# Editing a nanobody against a fungal carrier domain

The target is the carrier domain of nonribosomal peptide synthetase 4 from Gibberella zeae: RDKDQVYNKLSALWKQHLDVATTDLTYDGSFFEYGGDSIIAMAMVGDARDRDLPLTVADIFKNPSFGTLLNCLRDKS

The starting binder is a nanobody: QVQLVESGGGMVQPGGSLRLSCAASGFTSDDNDNSWVRRAPGKGPEWVSYIDSDGDFIIYADSVKGRFTISRDNAKNTLYLQMNSLKPEDTALYYCARLDFGRRRSPLYWGQGTQVTVSS

A model of the two together, with the target as the first chain:
């Protein structure tokens, strides 16, 4: 709904940097299982700044599933 | 004019120690995140450790936990990696990588790397 701006930004970043099709992205989907690694995480964080998304590398590693990362970003990050 | 320069690499026997440094210059902000990344011969890059701008959040790859310690000295704009109990598997070209949040755009910045060779 209106709070889904964070969802739209995060899902766009995941689809751009990870090997995941639009229809395959799920809340349980793991950053690492979609082919993510530490370098992809850093590149994604750098790109997130252009979208005003307060994503950090720490956030990704603490919250490797899409759903937990999304909740983390909605709360404060 | 931004630059990252790694140093402190060398040849060392298994079980030995080395301390790597990464000196940053030309960056105008204290708000930056840093990582150490290594590339072993014939392999892709492997992330080693991450430290945030305040040093409050630090992560290590499982392969180096308990042996490596990342730190930073913001007054000197320098990132460190203390490597203890070195193994032949740690042989790699070690890079520092940096995100700079003082800029409107934040590409990944890389140094040229410093070679670490662990061999009998």
């Amino acid at each position: 709904r209106d709070k889904d701006q964070v969802y739209n930004k995060l899902s766009a970043l995941w689809k751009q940097h990870l090997d995941v099709a639009t229809t395959d992205l799920t809340y349980d989907g793991s950053f690492f299982e979609y082919g993510g690694d530490s370098i992809i995480a850093m590149a994604m964080v750098g790109d997130a700044r252009d979208r005003d998304l307060p994503l950090t590398v720490a956030d990704i590693f603490k919250n490797p599933s899409f759903g937990t990362l999304l909740n983390c970003l909605r709360d404060k990050s | 004019q931004v630059q990252l320069v790694e140093s402190g690499g060398g040849m060392v026997q298994p079980g030995g120690s080395l301390r790597l440094s990464c000196a940053a210059s030309g960056f105008t902000s204290d708000d930056n995140d840093n990582s150490w990344v290594r590339r072993a011969p014939g392999k892709g890059p492997e992330w080693v450790s991450y430290i945030d701008s305040d040093g409050d959040f630090i992560i290590y790859a499982d392969s180096v936990k308990g042996r490596f310690t990342i730190s930073r000295d913001n007054a000197k704009n320098t990132l460190y990696l203390q490597m203890n109990s070195l193994k032949p598997e740690d042989t790699a070209l070690y890079y520092c990588a940096r995100l700079d949040f003082g800029r409107r755009r934040s590409p990944l910045y890389w140094g040229q790397g410093t070679q670490v060779t662990v061999s009998s």

Numbering runs sequentially along each chain rather than by an antibody scheme. Every structure and every effect on binding described here is computed, not measured.

The site is largely helical. Binder framework residues Val37, Pro45 and Trp110 gather around target Ile39, and binder Trp47 rests on target Ser38. Binder Ser35 in CDR1 and Leu108 in CDR3 touch target Met42. In CDR2, binder Tyr50, Phe57 and Ile59 cover target Val57, Ala58, Phe61 and Lys62, while CDR3 also reaches target Val45 and Arg49.

Each variant is built on the running best, initially the starting binder, and compared with it.

## 1. Arg103Tyr

If the binder takes on Arg103Tyr, its engagement with the target will likely be preserved. This CDR3 residue makes a backbone hydrogen bond to target Arg49 both before and after. Tyrosine offers the same main chain as arginine, which may be why the swap matters little. Arg103 stays.

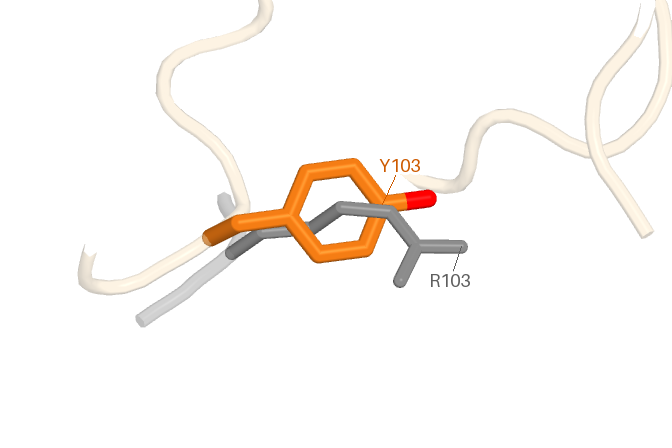
Arg103Tyr, with the old side chain gray and the new one orange; target residues, blue in close-ups, are too distant to appear here. The close-ups each come from a single predicted structure, whose polar contacts are dashed; the text follows the consensus of the predictions, so the two can differ.

## 2. Leu108Phe

Note on Leu108Phe: predicted binding stays put. Either side chain at this CDR3 position lies against target Met42. Binder Leu99 gains contact with target Gly46, while binder Pro45 leaves target Ile39 and binder Arg103 loses its hydrogen bond. The larger hydrophobe seems to fit without net benefit, so Leu108 remains.

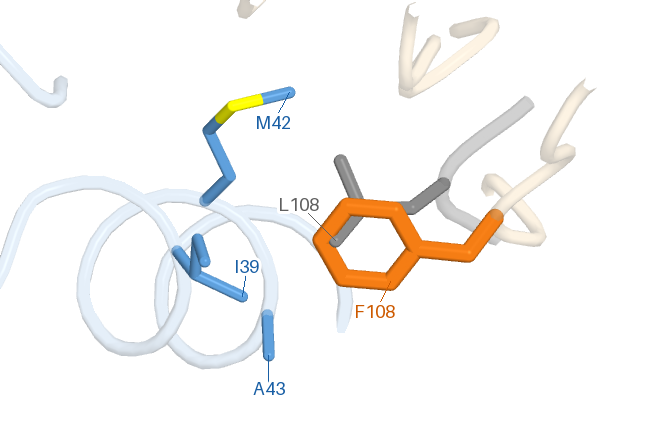
Leu108Phe beside target Ile39, Met42 and Ala43.

## 3. Leu99Tyr

Leu99Tyr: a worse binder, by prediction. Leu99 in CDR3 sits against target Val45, a good match of aliphatic side chains. The variant cannot be placed reliably on the target, so crowding by the longer phenol is only a possible explanation. Leucine is retained.

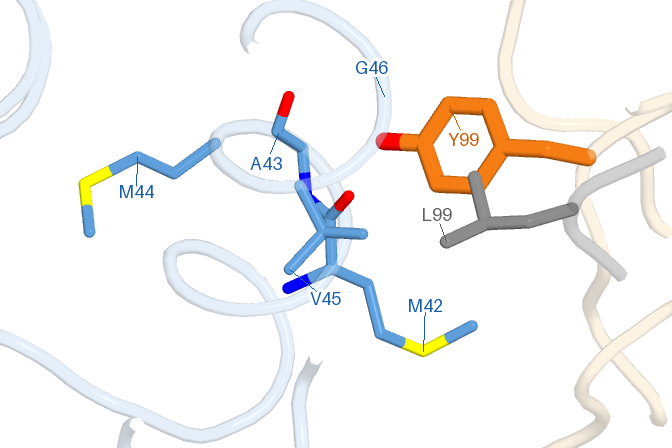
Leu99Tyr laid onto the earlier design's pose, with target Met42, Ala43, Met44, Val45 and Gly46.

## 4. Tyr50Phe

With Tyr50Phe, the binder's engagement with the target will likely be enhanced. This CDR2 tyrosine touches target Val57; phenylalanine keeps that contact and adds target Met42. Elsewhere, binder Arg105 gains a salt bridge to target Asp47.

The edit removes only a hydroxyl. Burying such a group without a hydrogen-bond partner is costly, so a plain ring plausibly suits these nonpolar neighbors better. This variant becomes the running best.

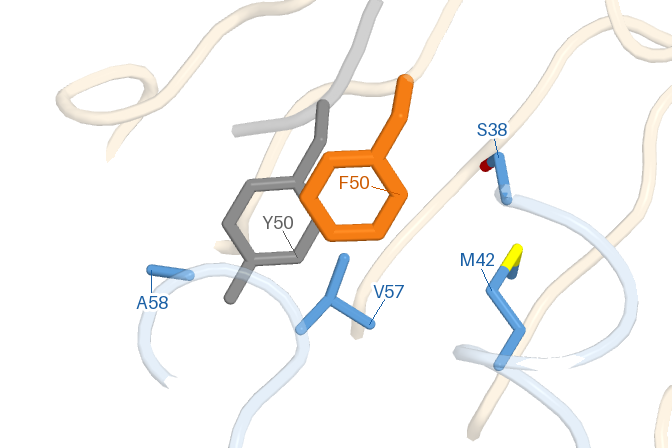
Tyr50Phe beside target Ser38, Met42, Val57 and Ala58.

## 5. Phe50Trp

Note on Phe50Trp: predicted binding goes down sharply. Phenylalanine spans target Met42 and Val57, whereas the tryptophan variant has no dependable binding geometry. Its double ring may be too large for the space. Phe50 stays.

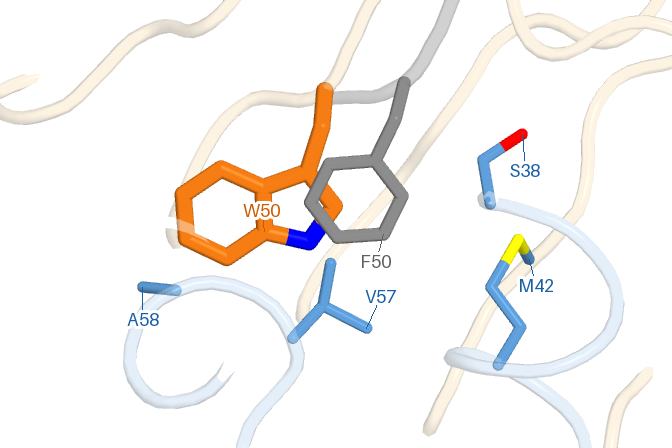
Phe50Trp with target Ser38, Met42, Val57 and Ala58.

## 6. Leu108Val

Leu108Val: essentially no change in predicted binding. The shorter valine still meets target Met42 and also touches target Ala43. Since phenylalanine is tolerated too, this position appears to accept hydrophobes of several sizes. The running best is unchanged.

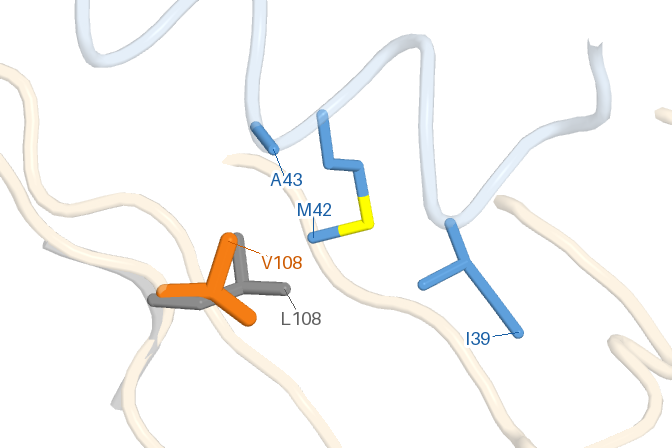
Leu108Val beside target Ile39, Met42 and Ala43.

## 7. Ile59Phe

If the binder takes on Ile59Phe, its engagement will likely be impaired. Both residues at this CDR2 position contact target Phe61, and binder Trp47 now reaches that ring too. The contacts do not explain the decline, a reminder that pairing aromatic rings need not help. Ile59 is kept.

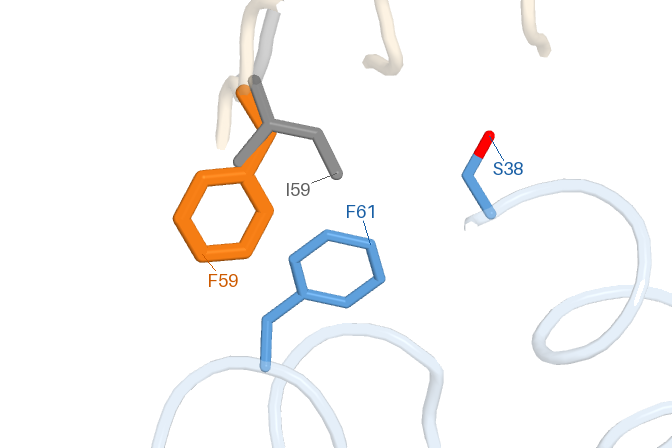
Ile59Phe beside target Ser38 and Phe61.

## 8. Leu99Tyr

Note on Leu99Tyr, now alongside binder Phe50: modelled binding falls steeply. Leucine here touches target Met42 and Val45. Tyrosine gives up target Val45, lies against target Met42, Ala43 and Gly46, and hydrogen-bonds to the backbone of the first two. Binder Arg105 switches its salt bridge from target Asp47 to target Asp50.

Backbone groups in a helix usually have partners already, so the new bonds may not repay the lost aliphatic fit. The edit is dropped.

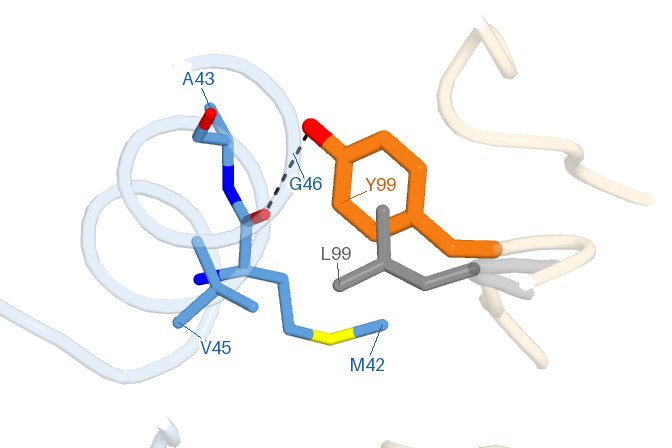
Leu99Tyr with target Met42, Ala43, Val45 and Gly46.

## 9. Leu99Phe

Leu99Phe: a far worse binder in the prediction. Leucine's fit against target Met42 and Val45 gives way to an uncertain complex. Phenylalanine lacks tyrosine's hydroxyl yet also fares badly, which suggests that the bulky, flat ring is the trouble. Leu99 stays.

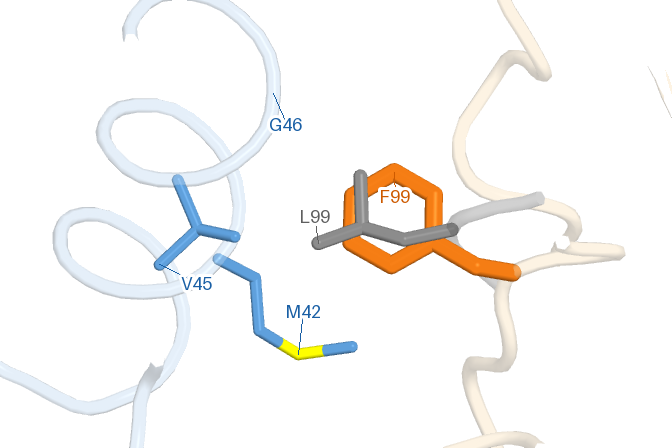
Leu99Phe beside target Met42, Val45 and Gly46.

## 10. Asp33Tyr

With Asp33Tyr, engagement will likely be preserved. Asp33 in CDR1 only grazes target Met42 and Val57, while tyrosine settles against the latter. Binder Asp31 gains a salt bridge to target Arg49, and binder Leu99 and Ser106 reach target Gly46.

However, binder Phe101 and Arg103 lose their backbone hydrogen bonds to target Arg49, and binder Arg105 parts from target Asp47. Gains and losses seem to cancel, and Asp33 remains.

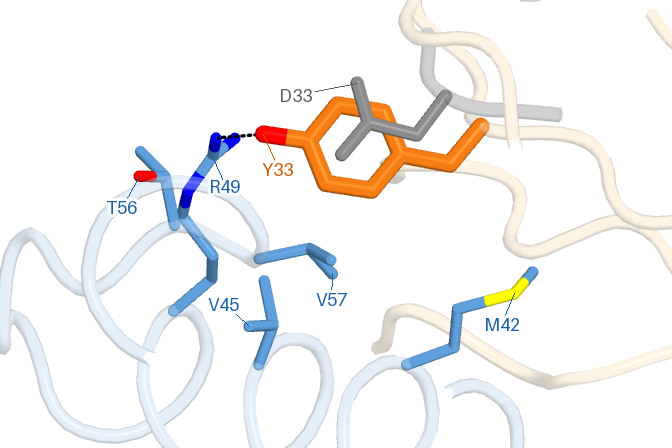
Asp33Tyr with target Met42, Val45, Arg49, Thr56 and Val57.

## 11. Phe50Met

Note on Phe50Met: computed binding drops a long way. Methionine replaces the ring lying on target Met42 and Val57, and no trustworthy arrangement emerges. Hydrophobicity alone seems insufficient: taken with tyrosine and tryptophan, the result suggests a preference for a rigid, nonpolar ring of modest size. Phe50 is retained.

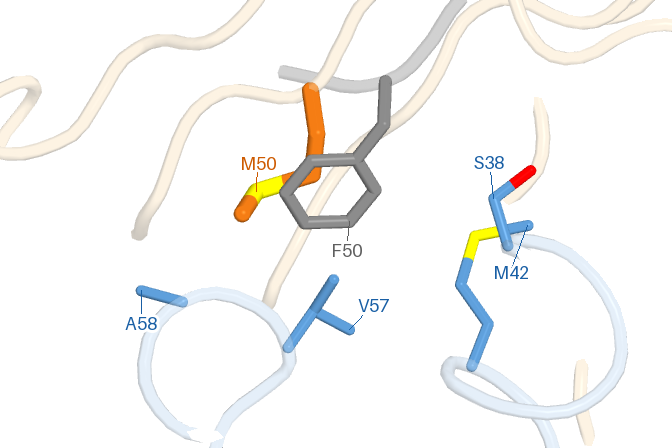
Phe50Met beside target Ser38, Met42, Val57 and Ala58.

## 12. Phe57Ser

Phe57Ser: a much worse binder is predicted. This CDR2 ring covers target Ala58, Phe61 and Lys62, whereas serine merely brushes the alanine and lysine. Binder Trp47 picks up target Phe61, and binder Arg105 loses its bridge to target Asp47. A small polar side chain probably cannot replace so broad a nonpolar surface, and binder Phe57 stays.

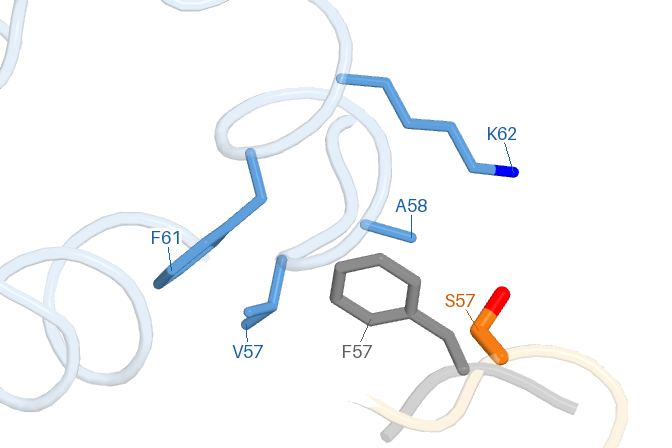
Phe57Ser with target Val57, Ala58, Phe61 and Lys62.

## 13. Phe101Asp

If the binder takes on Phe101Asp, its engagement will likely be impaired. Phe101 in CDR3 lies on target Val45 and Arg49, with a backbone hydrogen bond to the arginine. Aspartate still touches the arginine and forms a salt bridge with it, but loses the valine contact and that hydrogen bond. Binder Asp100 gains a backbone bond to target Arg49 as binder Arg103 loses its own.

Charged groups must shed water to pair, so the bridge may be worth less than the ring's packing. The edit is set aside.

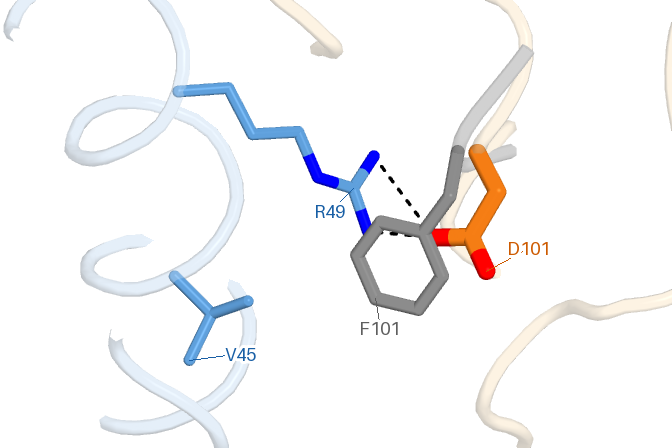
Phe101Asp beside target Val45 and Arg49.

## 14. Asp33Glu

Note on Asp33Glu: expected binding holds steady. Where aspartate hardly reaches the target, the longer glutamate touches target Thr56 and Val57 and hydrogen-bonds to the backbone of target Val57 and Ala58.

Other contacts shift both ways: binder Phe50, for example, trades target Met42 for target Ala58, and binder Val37 leaves target Ile39. Such shifts may offset the local gain. Asp33 is kept.

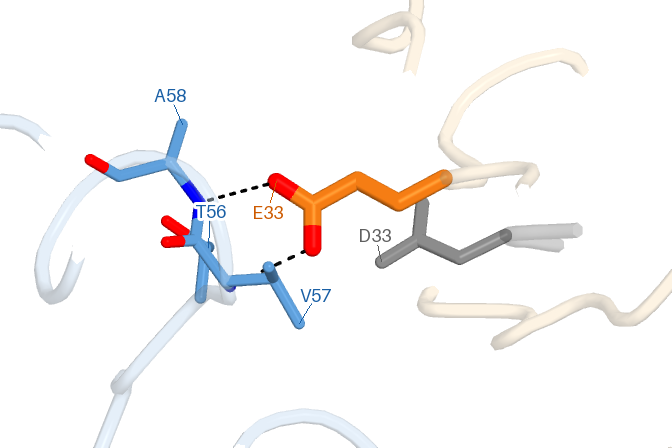
Asp33Glu with target Thr56, Val57 and Ala58.

## 15. Arg103Asp

Arg103Asp: no appreciable change in modelled binding. The backbone bond to target Arg49 disappears, and aspartate finds no lasting partner. Binder Arg105 lets go of target Asp47 and Asp50, while binder Ser106 gains target Gly46. Tolerance of a charge reversal suggests that position 103 contributes little. The running best stands.

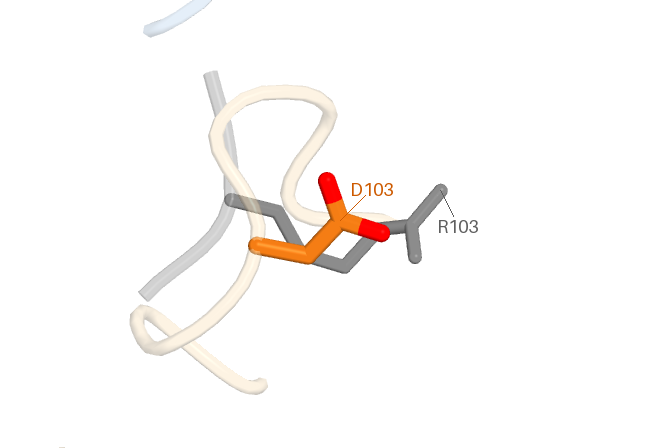
Arg103Asp, with no target residue near enough to be drawn.

## 16. Ser35Gln

With Ser35Gln, engagement will likely be enhanced. This CDR1 serine touches only target Met42. Glutamine lies against target Ser38, Ile39 and Met42 and hydrogen-bonds to both the backbone and side chain of target Ser38. Binder Trp47, Phe57 and Leu99 also gain target Phe61, Val57 and Gly46, respectively.

The longer side chain plausibly fills spare room while bringing its amide to a polar partner. This variant, which also carries Phe50, becomes the running best.

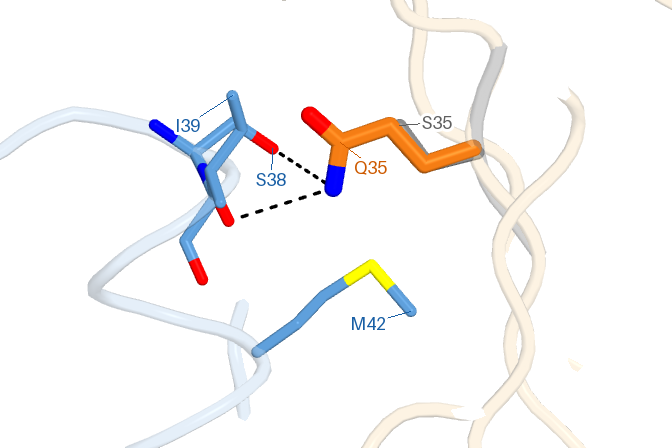
Ser35Gln beside target Ser38, Ile39 and Met42.

## 17. Pro107Arg

Note on Pro107Arg: predicted binding goes up. Neither residue at this CDR3 position holds a persistent contact with the target. Elsewhere, binder Ser106 gains contact with target Gly46 and a backbone hydrogen bond to target Asp50, and binder Asp31 forms a salt bridge with target Arg49. Binder Phe101 loses its backbone bond to that arginine, and binder Arg104 and Arg105 release target Asp52 and Asp50, respectively.

The benefit is probably indirect: proline restricts the backbone, and replacing it may let the loop settle differently. The edit joins the running best.

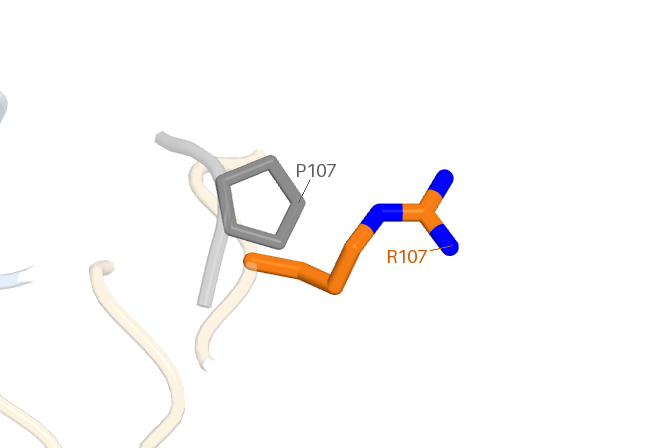
Pro107Arg, with no target residue close enough to show.

## 18. Ser106Met

Ser106Met: a far worse binder, as computed. This CDR3 serine nestles against target Gly46 and makes a backbone hydrogen bond to target Asp50; methionine maintains neither contact. Binder Arg107 moves in, touching the glycine and forming a salt bridge with the aspartate, apparently without making up the loss. A small residue may be needed for the loop's close approach. Ser106 stays.

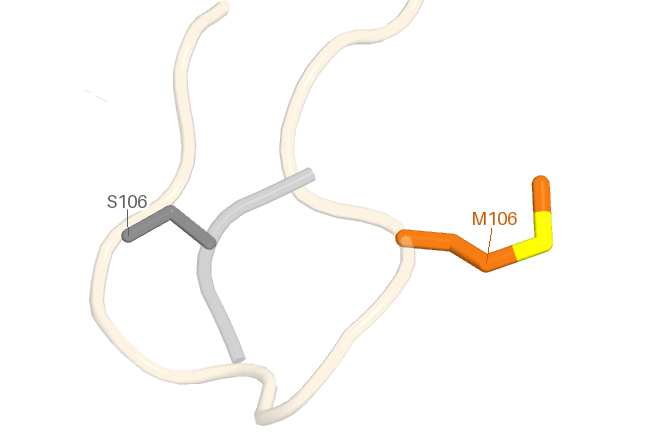
Ser106Met, with the old binder laid onto the new pose and no target residue near enough to draw.

## 19. Leu99Phe

If the running best takes on Leu99Phe, its engagement will likely be severely impaired. Leucine now contacts target Met42, Val45 and Gly46, and the phenylalanine variant again cannot be positioned with confidence. The intervening edits seem to have made no room for a ring, so Leu99 is retained.

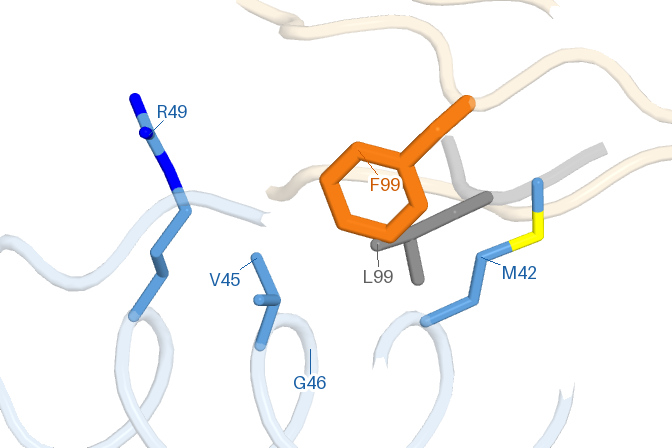
Leu99Phe with target Met42, Val45, Gly46 and Arg49.

## The resulting design

The overall best carries Ser35Gln + Tyr50Phe + Pro107Arg. It is predicted to bind far better than the start, with a confidently modelled interface.

Its sequence is: QVQLVESGGGMVQPGGSLRLSCAASGFTSDDNDNQWVRRAPGKGPEWVSFIDSDGDFIIYADSVKGRFTISRDNAKNTLYLQMNSLKPEDTALYYCARLDFGRRRSRLYWGQGTQVTVSS

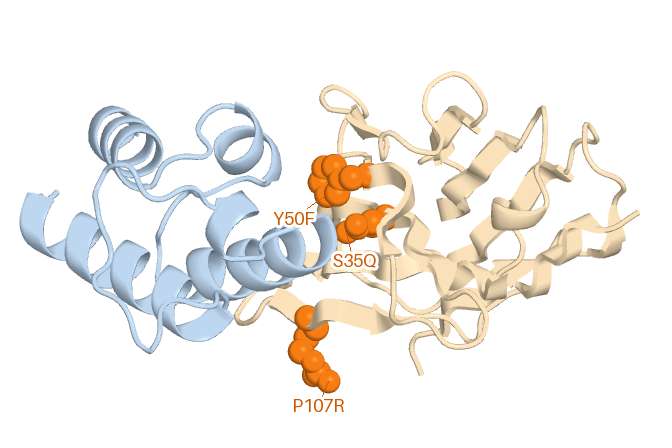
The whole final complex, with the target pale blue, the binder pale orange and the side chains of Ser35Gln + Tyr50Phe + Pro107Arg as orange spheres.

## What this target wants from a binder

The predictions favor a closely fitted hydrophobic core. Binder Phe50 supplies a plain ring against target Met42 and Val57, and binder Leu99 a branched aliphatic chain against target Met42, Val45 and Gly46. Around them, binder Phe57 covers target Val57, Ala58, Phe61 and Lys62, binder Ile59 meets target Phe61, and binder Phe101 lies on target Val45 and Arg49. Framework Val37, Trp47 and Trp110 surround target Ile39, though no variant tests them.

They also favor glutamine at binder position 35, hydrogen-bonding to target Ser38, a small serine at 106 beside target Gly46, and arginine over proline at 107, perhaps for loop shape. Binder positions 33, 103 and 108 tolerate the edits tried without clear gain.

On the binder, the predictions argue against rings at 99, phenylalanine at 59, a hydroxylated, larger or flexible side chain at 50, small polar replacements at 57 and 101, and methionine at 106. An added hydrogen bond or salt bridge is not expected to pay when it costs well-fitted nonpolar packing.